# Editing a nanobody against YceD

A phenylalanine near the C-terminus of the target sits in a short helix, with several side chains of a nanobody gathered around it. The target is the large ribosomal RNA subunit accumulation protein YceD from Oxalobacteraceae, possibly a single domain of it, and the binder is a 120-residue VHH. Nothing here is measured in a laboratory: structures and outcomes alike are computed.

Target sequence: MSNTIVDAFAFCRVGDQRDGVTPVAGLARLAAEAAMPDGEIRWSFHGGRHPKGYPQLSMAVEGEVSLVCQRCLLPFSYAFATQSLLLLANDETEADATEEALDDESIDVIVGSAALDLLQLAEDEALLAIPLSPRHPQCPGGAAIPAPEKPDSPFAVLHKLKK

Starting nanobody: QVQLQESGGGLVQAGGSLRLSCAASGSTFPPALTGWYRQAPGKEREFVAGILILGRTDYADSVKGRFTISRDNDTVYLQMNSLKPEDTAVYYCAALRNVNTGATDQTAYWGQGTQVTVSS

In silico complex, binder last:
């Protein structure tokens, strides 16, 4: 088990990195959203400095989970890949001021911690990637119950980009 | 807004090699997923290879073992070895900022294409 608790400011100051693969079954909040305890997330964190000088944490998360379709109530495979940029502030007041000054909705500001839980951040990102009411793009037309199968790969989206 | 620029195409003899590049710009961080596609005259555009931000790769069966996709920061490469005349096509890179397989319609960014011609 990799050490995923870090001093956030030190992590950014030294340009540290952490990455890993965590089963969905090992993530209590994400597992509660899943139809089955299979699947995993892959995650990476890189500490650094924003061009404007703020401590910066870059996060990338890829996930494959089984979800229950809210239209037909059958399980389906869901995959995602996302990334986020987080800036560190010393307290909530500074965080608010930084967000105002930055004027970039794609960047969040969080209060730094000497014991920042990277795995919790990765789980948060994964939870945000799940729709509030998950549904098949196209529900099965018949009454057949699908056999259990692995979640789709994020690569599946590339085969759909054709017209 | 991501902008993609392909380079590295050209004319090569069968059995030869080429390396295509796809440079991404105009975004704070690289795309979550980048892919190469190709389109020969009179045929539909087809998937060739893809790479996720964390390094996983996938290939079409027709190129597996001959082509290698890789990434270095904001640039994605396609190393094409043992080229055949049937590989002749315009090669395009495409990128998604984020991937969501539950979406019915996802907007991809596309490059302008680069011609690869393999003579026998």
């Amino acid at each position: 088990m990799s050490n995923t608790i870090v001093d956030a400011f030190a992590f950014c100051r030294v340009g540290d990195q952490r990455d890993g693969v965590t089963p969905v079954a090992g993530l209590a909040r994400l597992a509660a959203e899943a139809a089955m305890p299979d699947g995993e997330i892959r995650w990476s964190f890189h500490g650094g400095r924003h061009p404007k000088g703020y401590p910066q944490l870059s996060m990338a998360v890829e996930g494959e989970v089984s979800l229950v379709c809210q239209r037909c109530l059958l399980p389906f495979s869901y995959a995602f890949a996302t990334q986020s940029l987080l800036l560190l502030a010393n307290d909530e007041t500074e965080a608010d001021a930084t967000e105002e000054a930055l004027d970039d909705e794609s960047i969040d500001v969080i209060v730094g911690s000497a014991a920042l839980d990277l795995l919790q951040l990765a789980e948060d990102e994964a939870l945000l990637a799940i729709p509030l009411s998950p549904r098949h793009p196209q529900c099965p037309g018949g009454a057949a119950i699908p056999a259990p199968e692995k979640p789709d790969s994020p690569f599946a989206v590339l085969h759909k980009l054709k017209k | 807004q991501v902008q993609l620029q392909e380079s590295g195409g050209g004319l090569v003899q069968a059995g030869g090699s080429l390396r295509l590049s796809c440079a991404a710009s105009g975004s704070t961080f690289p795309p979550a997923l980048t892919g190469w596609y190709r389109q020969a005259p009179g045929k539909e555009r087809e998937f060739v290879a893809g790479i996720l931000i964390l390094g996983r790769t996938d290939y079409a069966d027709s190129v597996k073992g001959r082509f290698t996709i890789s990434r270095d920061n904001d640039t994605v490469y396609l190393q094409m070895n043992s080229l055949k005349p049937e590989d002749t096509a315009v090669y395009y890179c495409a990128a998604l900022r984020n991937v969501n397989t539950g979406a019915t319609d996802q907007t991809a960014y596309w490059g302008q294409g680069t011609q690869v011609t393999v003579s026998s």

Numbering is sequential along each chain and follows no antibody scheme. The phenylalanine is target F155, and its helix also presents V157, L158, H159 and L161 to the binder. Elsewhere, the binder's CDR1 and CDR3 meet a target strand running from Y78 to L85, while CDR2 reaches target R42, E62 and E64.

Each step edits the binder and compares the result with the parent, the best design up to that point.

## Step 1: T28K

Think of T28K as a neutral edit for predicted binding. In CDR1, T28 only grazes target L85 and D104. Lysine reaches farther, forming a salt bridge with D104 and resting against target I107. An ion pair at the rim may repay little more than the cost of shedding water and ordering a flexible side chain. The parent stays.

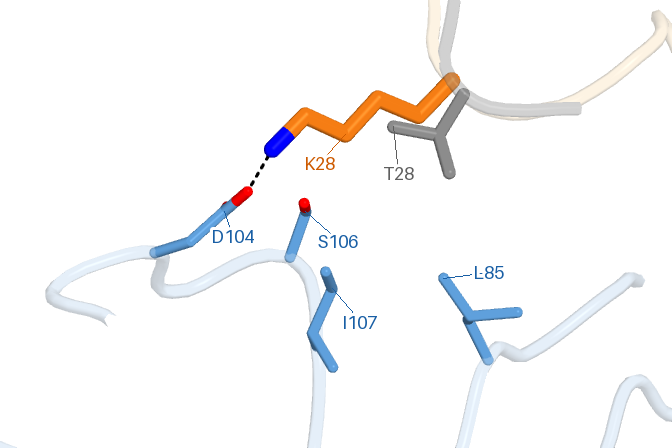
T28K near target L85, D104, S106 and I107, with the old side chain gray, the new one orange and target residues blue. Dashes in these pictures mark polar contacts in a single prediction; only those that persist from model to model count as bonds in the text.

## Step 2: D58E + A108V

With D58E + A108V applied, binding to the target is predicted to be enhanced. In CDR2, D58 lies against target F155; the longer glutamate keeps that contact and adds a hydrogen bond to target H159. In CDR3, valine touches target L161 as alanine did, but offers the leucine more nonpolar surface. Either change could help, and this step cannot separate them. The double variant becomes the parent.

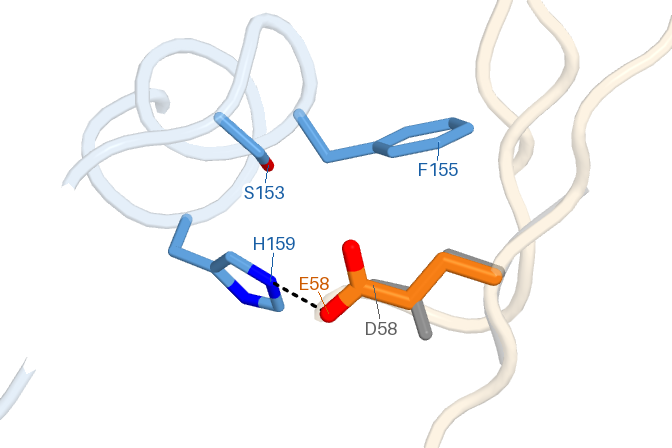
D58E beside target S153, F155 and H159.

## Step 3: P30G

The P30G variant's predicted binding parallels the parent's. P30 in CDR1 hydrogen-bonds to target Q83 through its backbone, and glycine does the same. Since the bond needs no side chain, the proline ring appears dispensable. The edit is not carried forward.

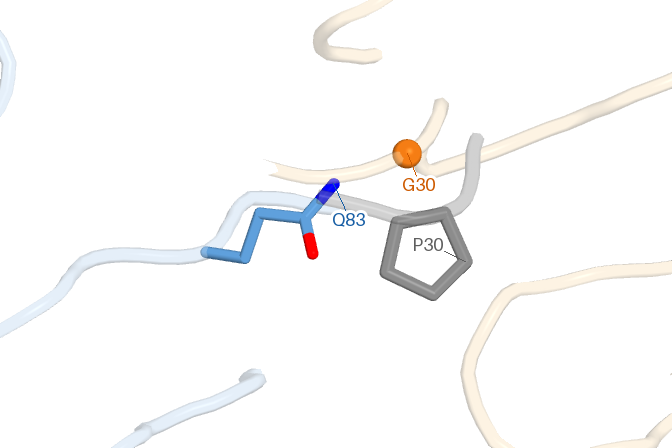
P30G beside target Q83.

## Step 4: L33Y

For L33Y, the computed result is essentially unaltered binding. Tyrosine at this CDR1 position meets target F155 and L158, just as leucine does, but its neighbors adjust. Binder Y37 and F47 stop packing against L158 while binder L96 starts. Binder A32 gains target T82, F29 loses target S84, and R45 comes near the like charge of target K163. The larger ring seems to redistribute contacts without net benefit, and L33 stays.

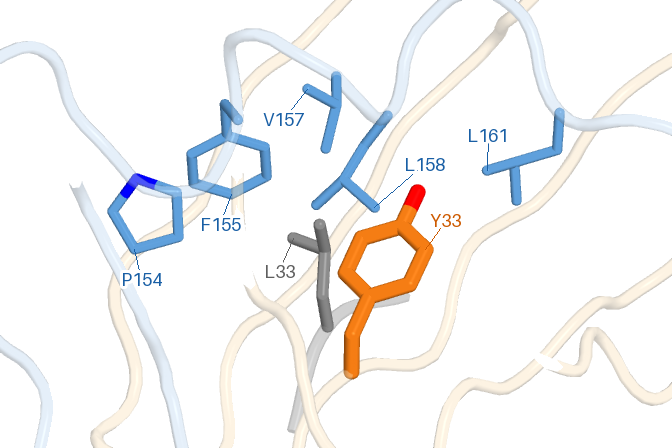
L33Y among target P154, F155, V157, L158 and L161.

## Step 5: F29E

Against the parent, F29E is predicted to leave binding about unchanged. F29 in CDR1 lies across target Q83, S84 and L85. Glutamate still reaches Q83 and L85, but the S84 contact goes, as does the backbone bond from binder P30 to Q83. Tolerance of so different a side chain suggests that this end of the strand contributes little. F29 is retained.

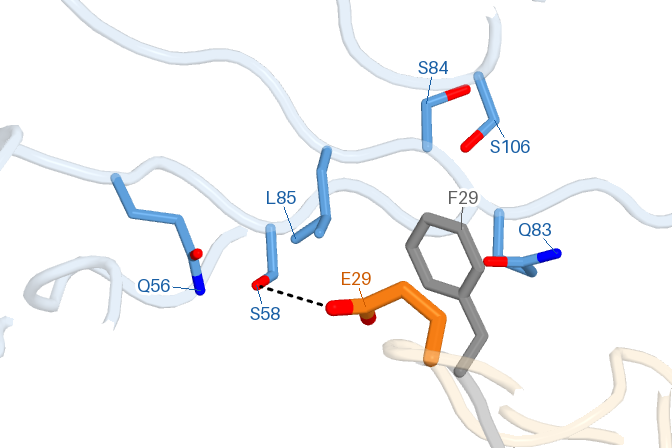
F29E near target Q83, S84, L85 and S106.

## Step 6: T101D

T101D amounts to a downgrade in predicted binding. T101 in CDR3 packs against target A79, pairs with it backbone to backbone, and hydrogen-bonds to that backbone through its own hydroxyl. Aspartate preserves the pairing and packing but loses the side-chain bond, and binder V99 slips off target V157. An ionized carboxylate cannot donate a hydrogen bond as a hydroxyl can, which may explain the loss. The parent keeps T101.

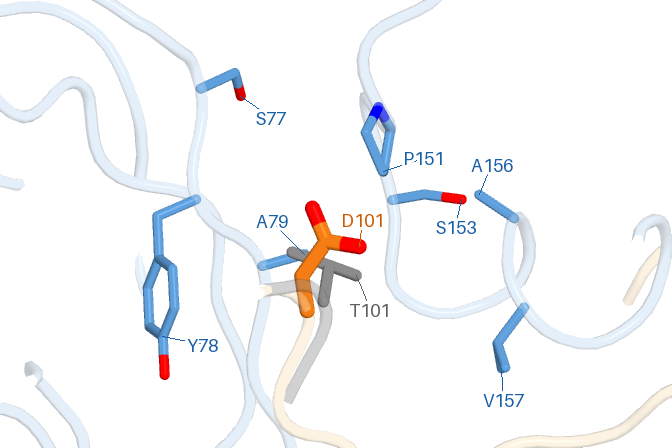
T101D near target Y78, A79, A156 and V157.

## Step 7: E58D

With E58D applied, binding is expected to be maintained. The restored aspartate touches target F155 and, in this model, also hydrogen-bonds to H159, although binder V99 loses target V157. This variant differs from the starting design only by A108V, so it helps interpret step 2: the valine against target L161 probably supplies most of that gain. The parent keeps E58.

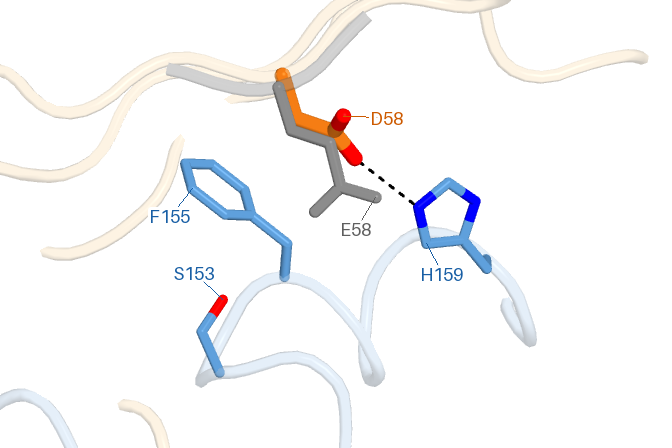
E58D beside target S153, F155 and H159.

## Step 8: E58N

In predicted binding, the E58N variant is level with the parent. Asparagine remains against target F155 but gives up both the negative charge and the bond to H159, while binder T101 picks up target V157. Neither the charge nor that bond seems essential at position 58. The parent is unchanged.

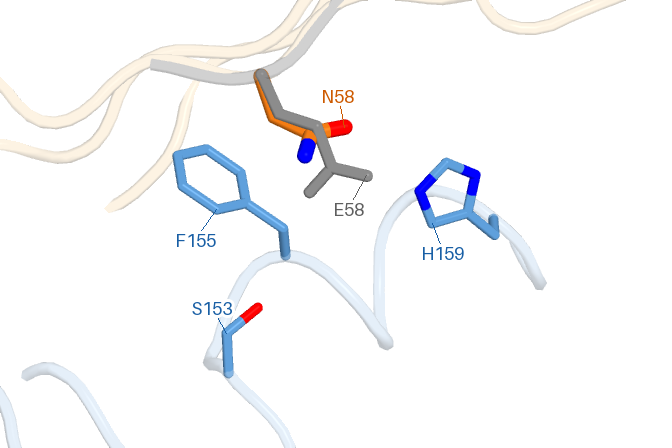
E58N beside target S153, F155 and H159.

## Step 9: P30T

The computation for P30T gives much the same binding. Threonine merely brushes target Q83, without the backbone bond, and binder F29 comes away from target Q83, S84 and L85. Meanwhile binder A32 gains target T82 and N100 gains target F80. These gains may compensate, or the lost contacts may matter little, as step 5 suggests. P30 stays.

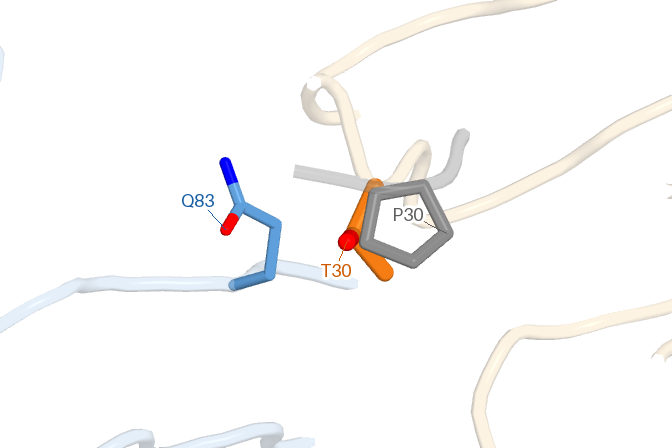
P30T beside target Q83.

## Step 10: L96M + T101L

Relative to the parent, L96M + T101L is predicted to make a much poorer binder. Both positions are in CDR3. Methionine keeps leucine's contact with target V157. L101 retains backbone pairing with target A79 and reaches V157, but has no hydroxyl to bond to the strand. Binder V99 also loses V157, and N100 stops packing against target Y78. The missing hydroxyl echoes step 6, though the damage cannot be assigned to either edit alone. Both are discarded.

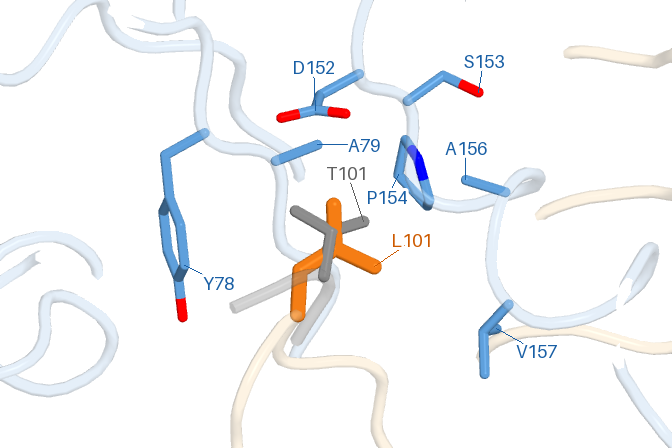
T101L near target Y78, A79, P154, A156 and V157.

## Step 11: L33F + T34V

Think of L33F + T34V as a step down in predicted binding. F33 holds the contacts with target F155 and L158, while V34 has no steady target contact where threonine grazed L158. As with L33Y, binder Y37 and F47 lose packing on L158, and F29 loses target S84. Binder L96, V99 and T101 gain target L161, L158 and V157, respectively.

Because tyrosine is tolerated at position 33, suspicion falls on T34V, perhaps through an effect on the shape of CDR1. No variant isolates it, however, and neither edit is kept.

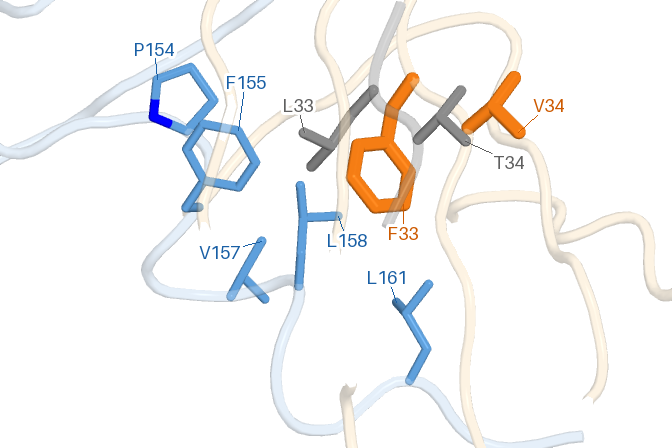
L33F + T34V near target F155, V157, L158 and L161.

## Step 12: T101V

With T101V applied, predicted binding is reduced. This is a clean comparison, because valine has nearly the shape of threonine, with a methyl in place of the hydroxyl. It keeps the backbone pairing and packing with target A79 and even adds target P154, A156 and V157, yet lacks the side-chain hydrogen bond. All the replacements at position 101 so far share that loss, which suggests that the bond is worth more than extra nonpolar contact. T101 stays.

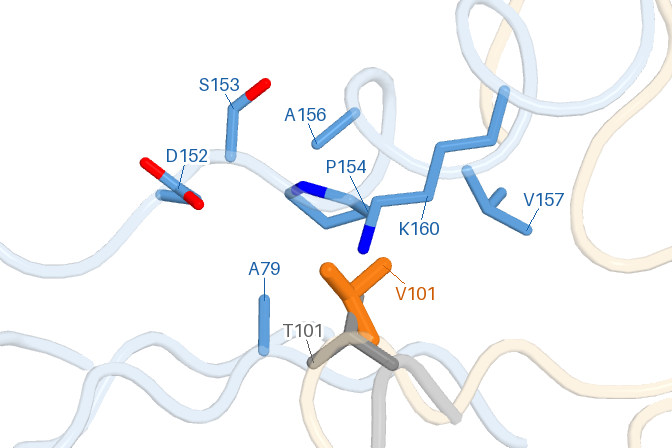
T101V near target A79, P154, A156 and V157.

## Step 13: T34H + L52R

In predicted binding, the T34H + L52R variant falls far short of the parent. In the parent, T34 is only marginally in touch with target L158, while L52 in CDR2 nestles against target E62, P154 and F155. The variant yields no reliable bound arrangement, so its contacts cannot be read. Arginine may be too long and polar for the leucine's place, or histidine may crowd the base of CDR1. Both edits are dropped.

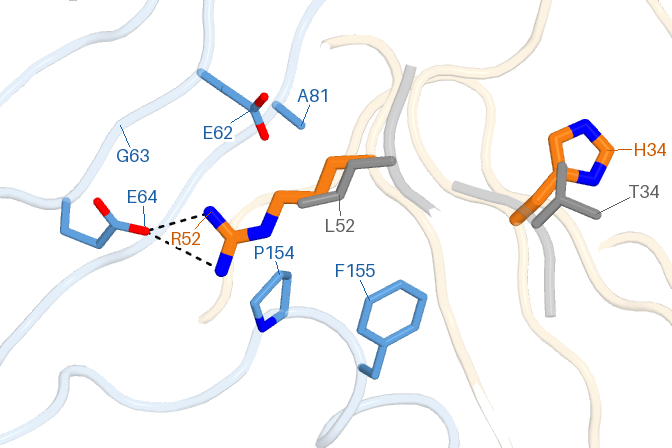
T34H + L52R with target E62, E64, A81, P154 and F155.

## Step 14: L96N

For L96N, the computed result is weaker binding. L96 packs against target V157, whereas asparagine only skims V157 and L161; binder F29 also loses target S84. A polar amide is probably a poor partner for this hydrophobic face of the helix. The parent keeps L96.

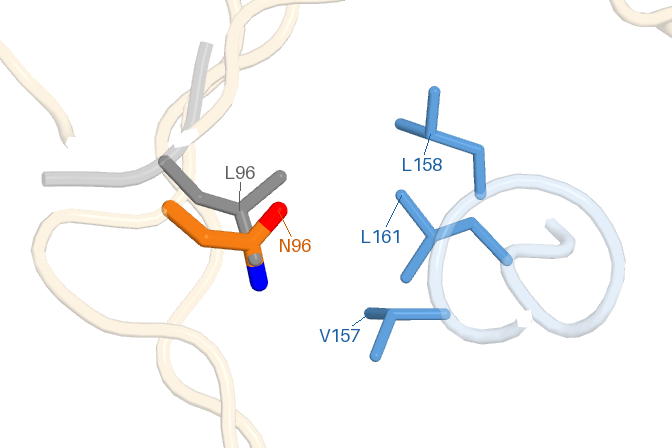
L96N near target V157, L158 and L161.

## Step 15: A32V

Against the parent, A32V is predicted to make a better binder. A32 in CDR1 touches only target A81, while valine extends across A81, T82 and Q83. Binder F29 gains target S106, and V99 gains target F80. The added methyl groups appear to fill spare room along the strand and seat the neighboring loops more closely. The A32V variant becomes the parent.

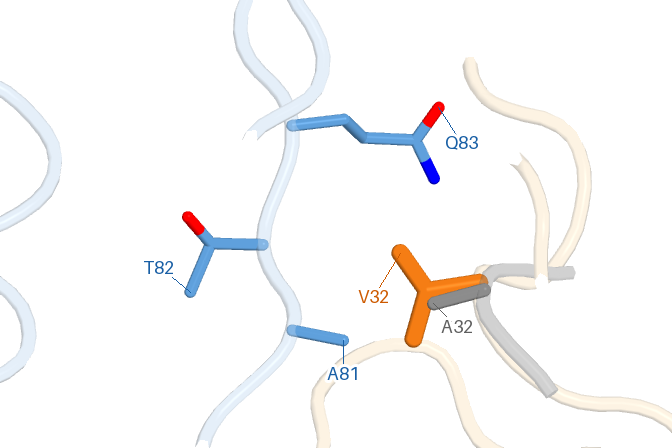
A32V beside target A81, T82 and Q83.

## Step 16: N100F

N100F counts as an upgrade to predicted binding. N100 in CDR3 touches and hydrogen-bonds to target Y78. Phenylalanine leaves that partner and settles against target T82 and A129, and binder N98 regains contact with T82. Burying a broad nonpolar ring probably outweighs the lost hydrogen bond, in contrast to the trade next door at position 101. The edit is carried forward.

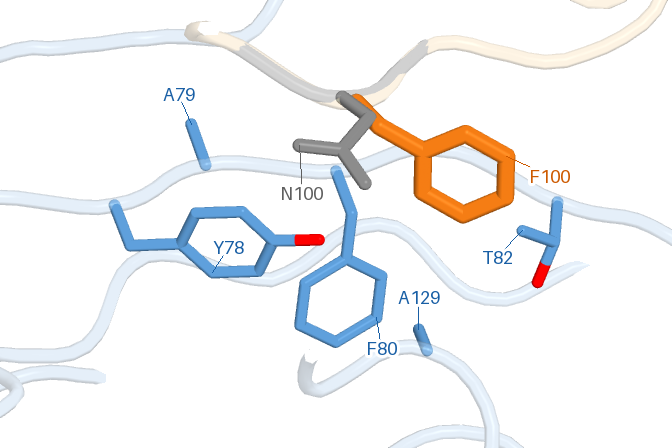
N100F among target Y78, A79, F80, T82 and A129.

## The final design

The best design overall is A32V + D58E + N100F + A108V. Its predicted binding is far better than that of the start, and its interface is modelled with confidence. In that model, binder E58 also forms a salt bridge with target K150, and framework W110 joins V108 against target L161.

Final nanobody: QVQLQESGGGLVQAGGSLRLSCAASGSTFPPVLTGWYRQAPGKEREFVAGILILGRTEYADSVKGRFTISRDNDTVYLQMNSLKPEDTAVYYCAALRNVFTGATDQTVYWGQGTQVTVSS

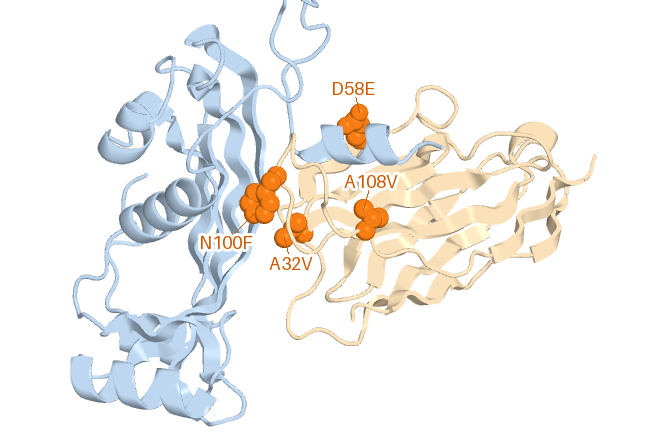
The final complex, with the target pale blue, the binder pale orange and side chains that differ from the start shown as orange spheres.

## What this target wants

Along the target strand, the predictions favor backbone pairing with nonpolar side chains fitted around it. Binder V99 and T101 pair with target A81 and A79, and position 101 does best as threonine, whose hydroxyl bonds to the strand. Valine at 32 covers target A81 to Q83, and phenylalanine at 100 reaches target T82 and A129.

On the target helix, they favor hydrophobic partners: leucine at 96 for V157 and, probably, valine at 108 for L161. Binder L33, Y37, F47 and L52 surround target F155 and L158, with no predicted benefit from an aromatic ring at 33. Binder L54 and R56 engage target E62, but no step tests their importance.

The substitutions tried at binder positions 28, 29, 30 and 58 make little predicted difference on their own. The predictions argue against removing the hydroxyl at 101 or making 96 polar. They also counsel caution at 34 and 52, although those positions are changed only in paired edits.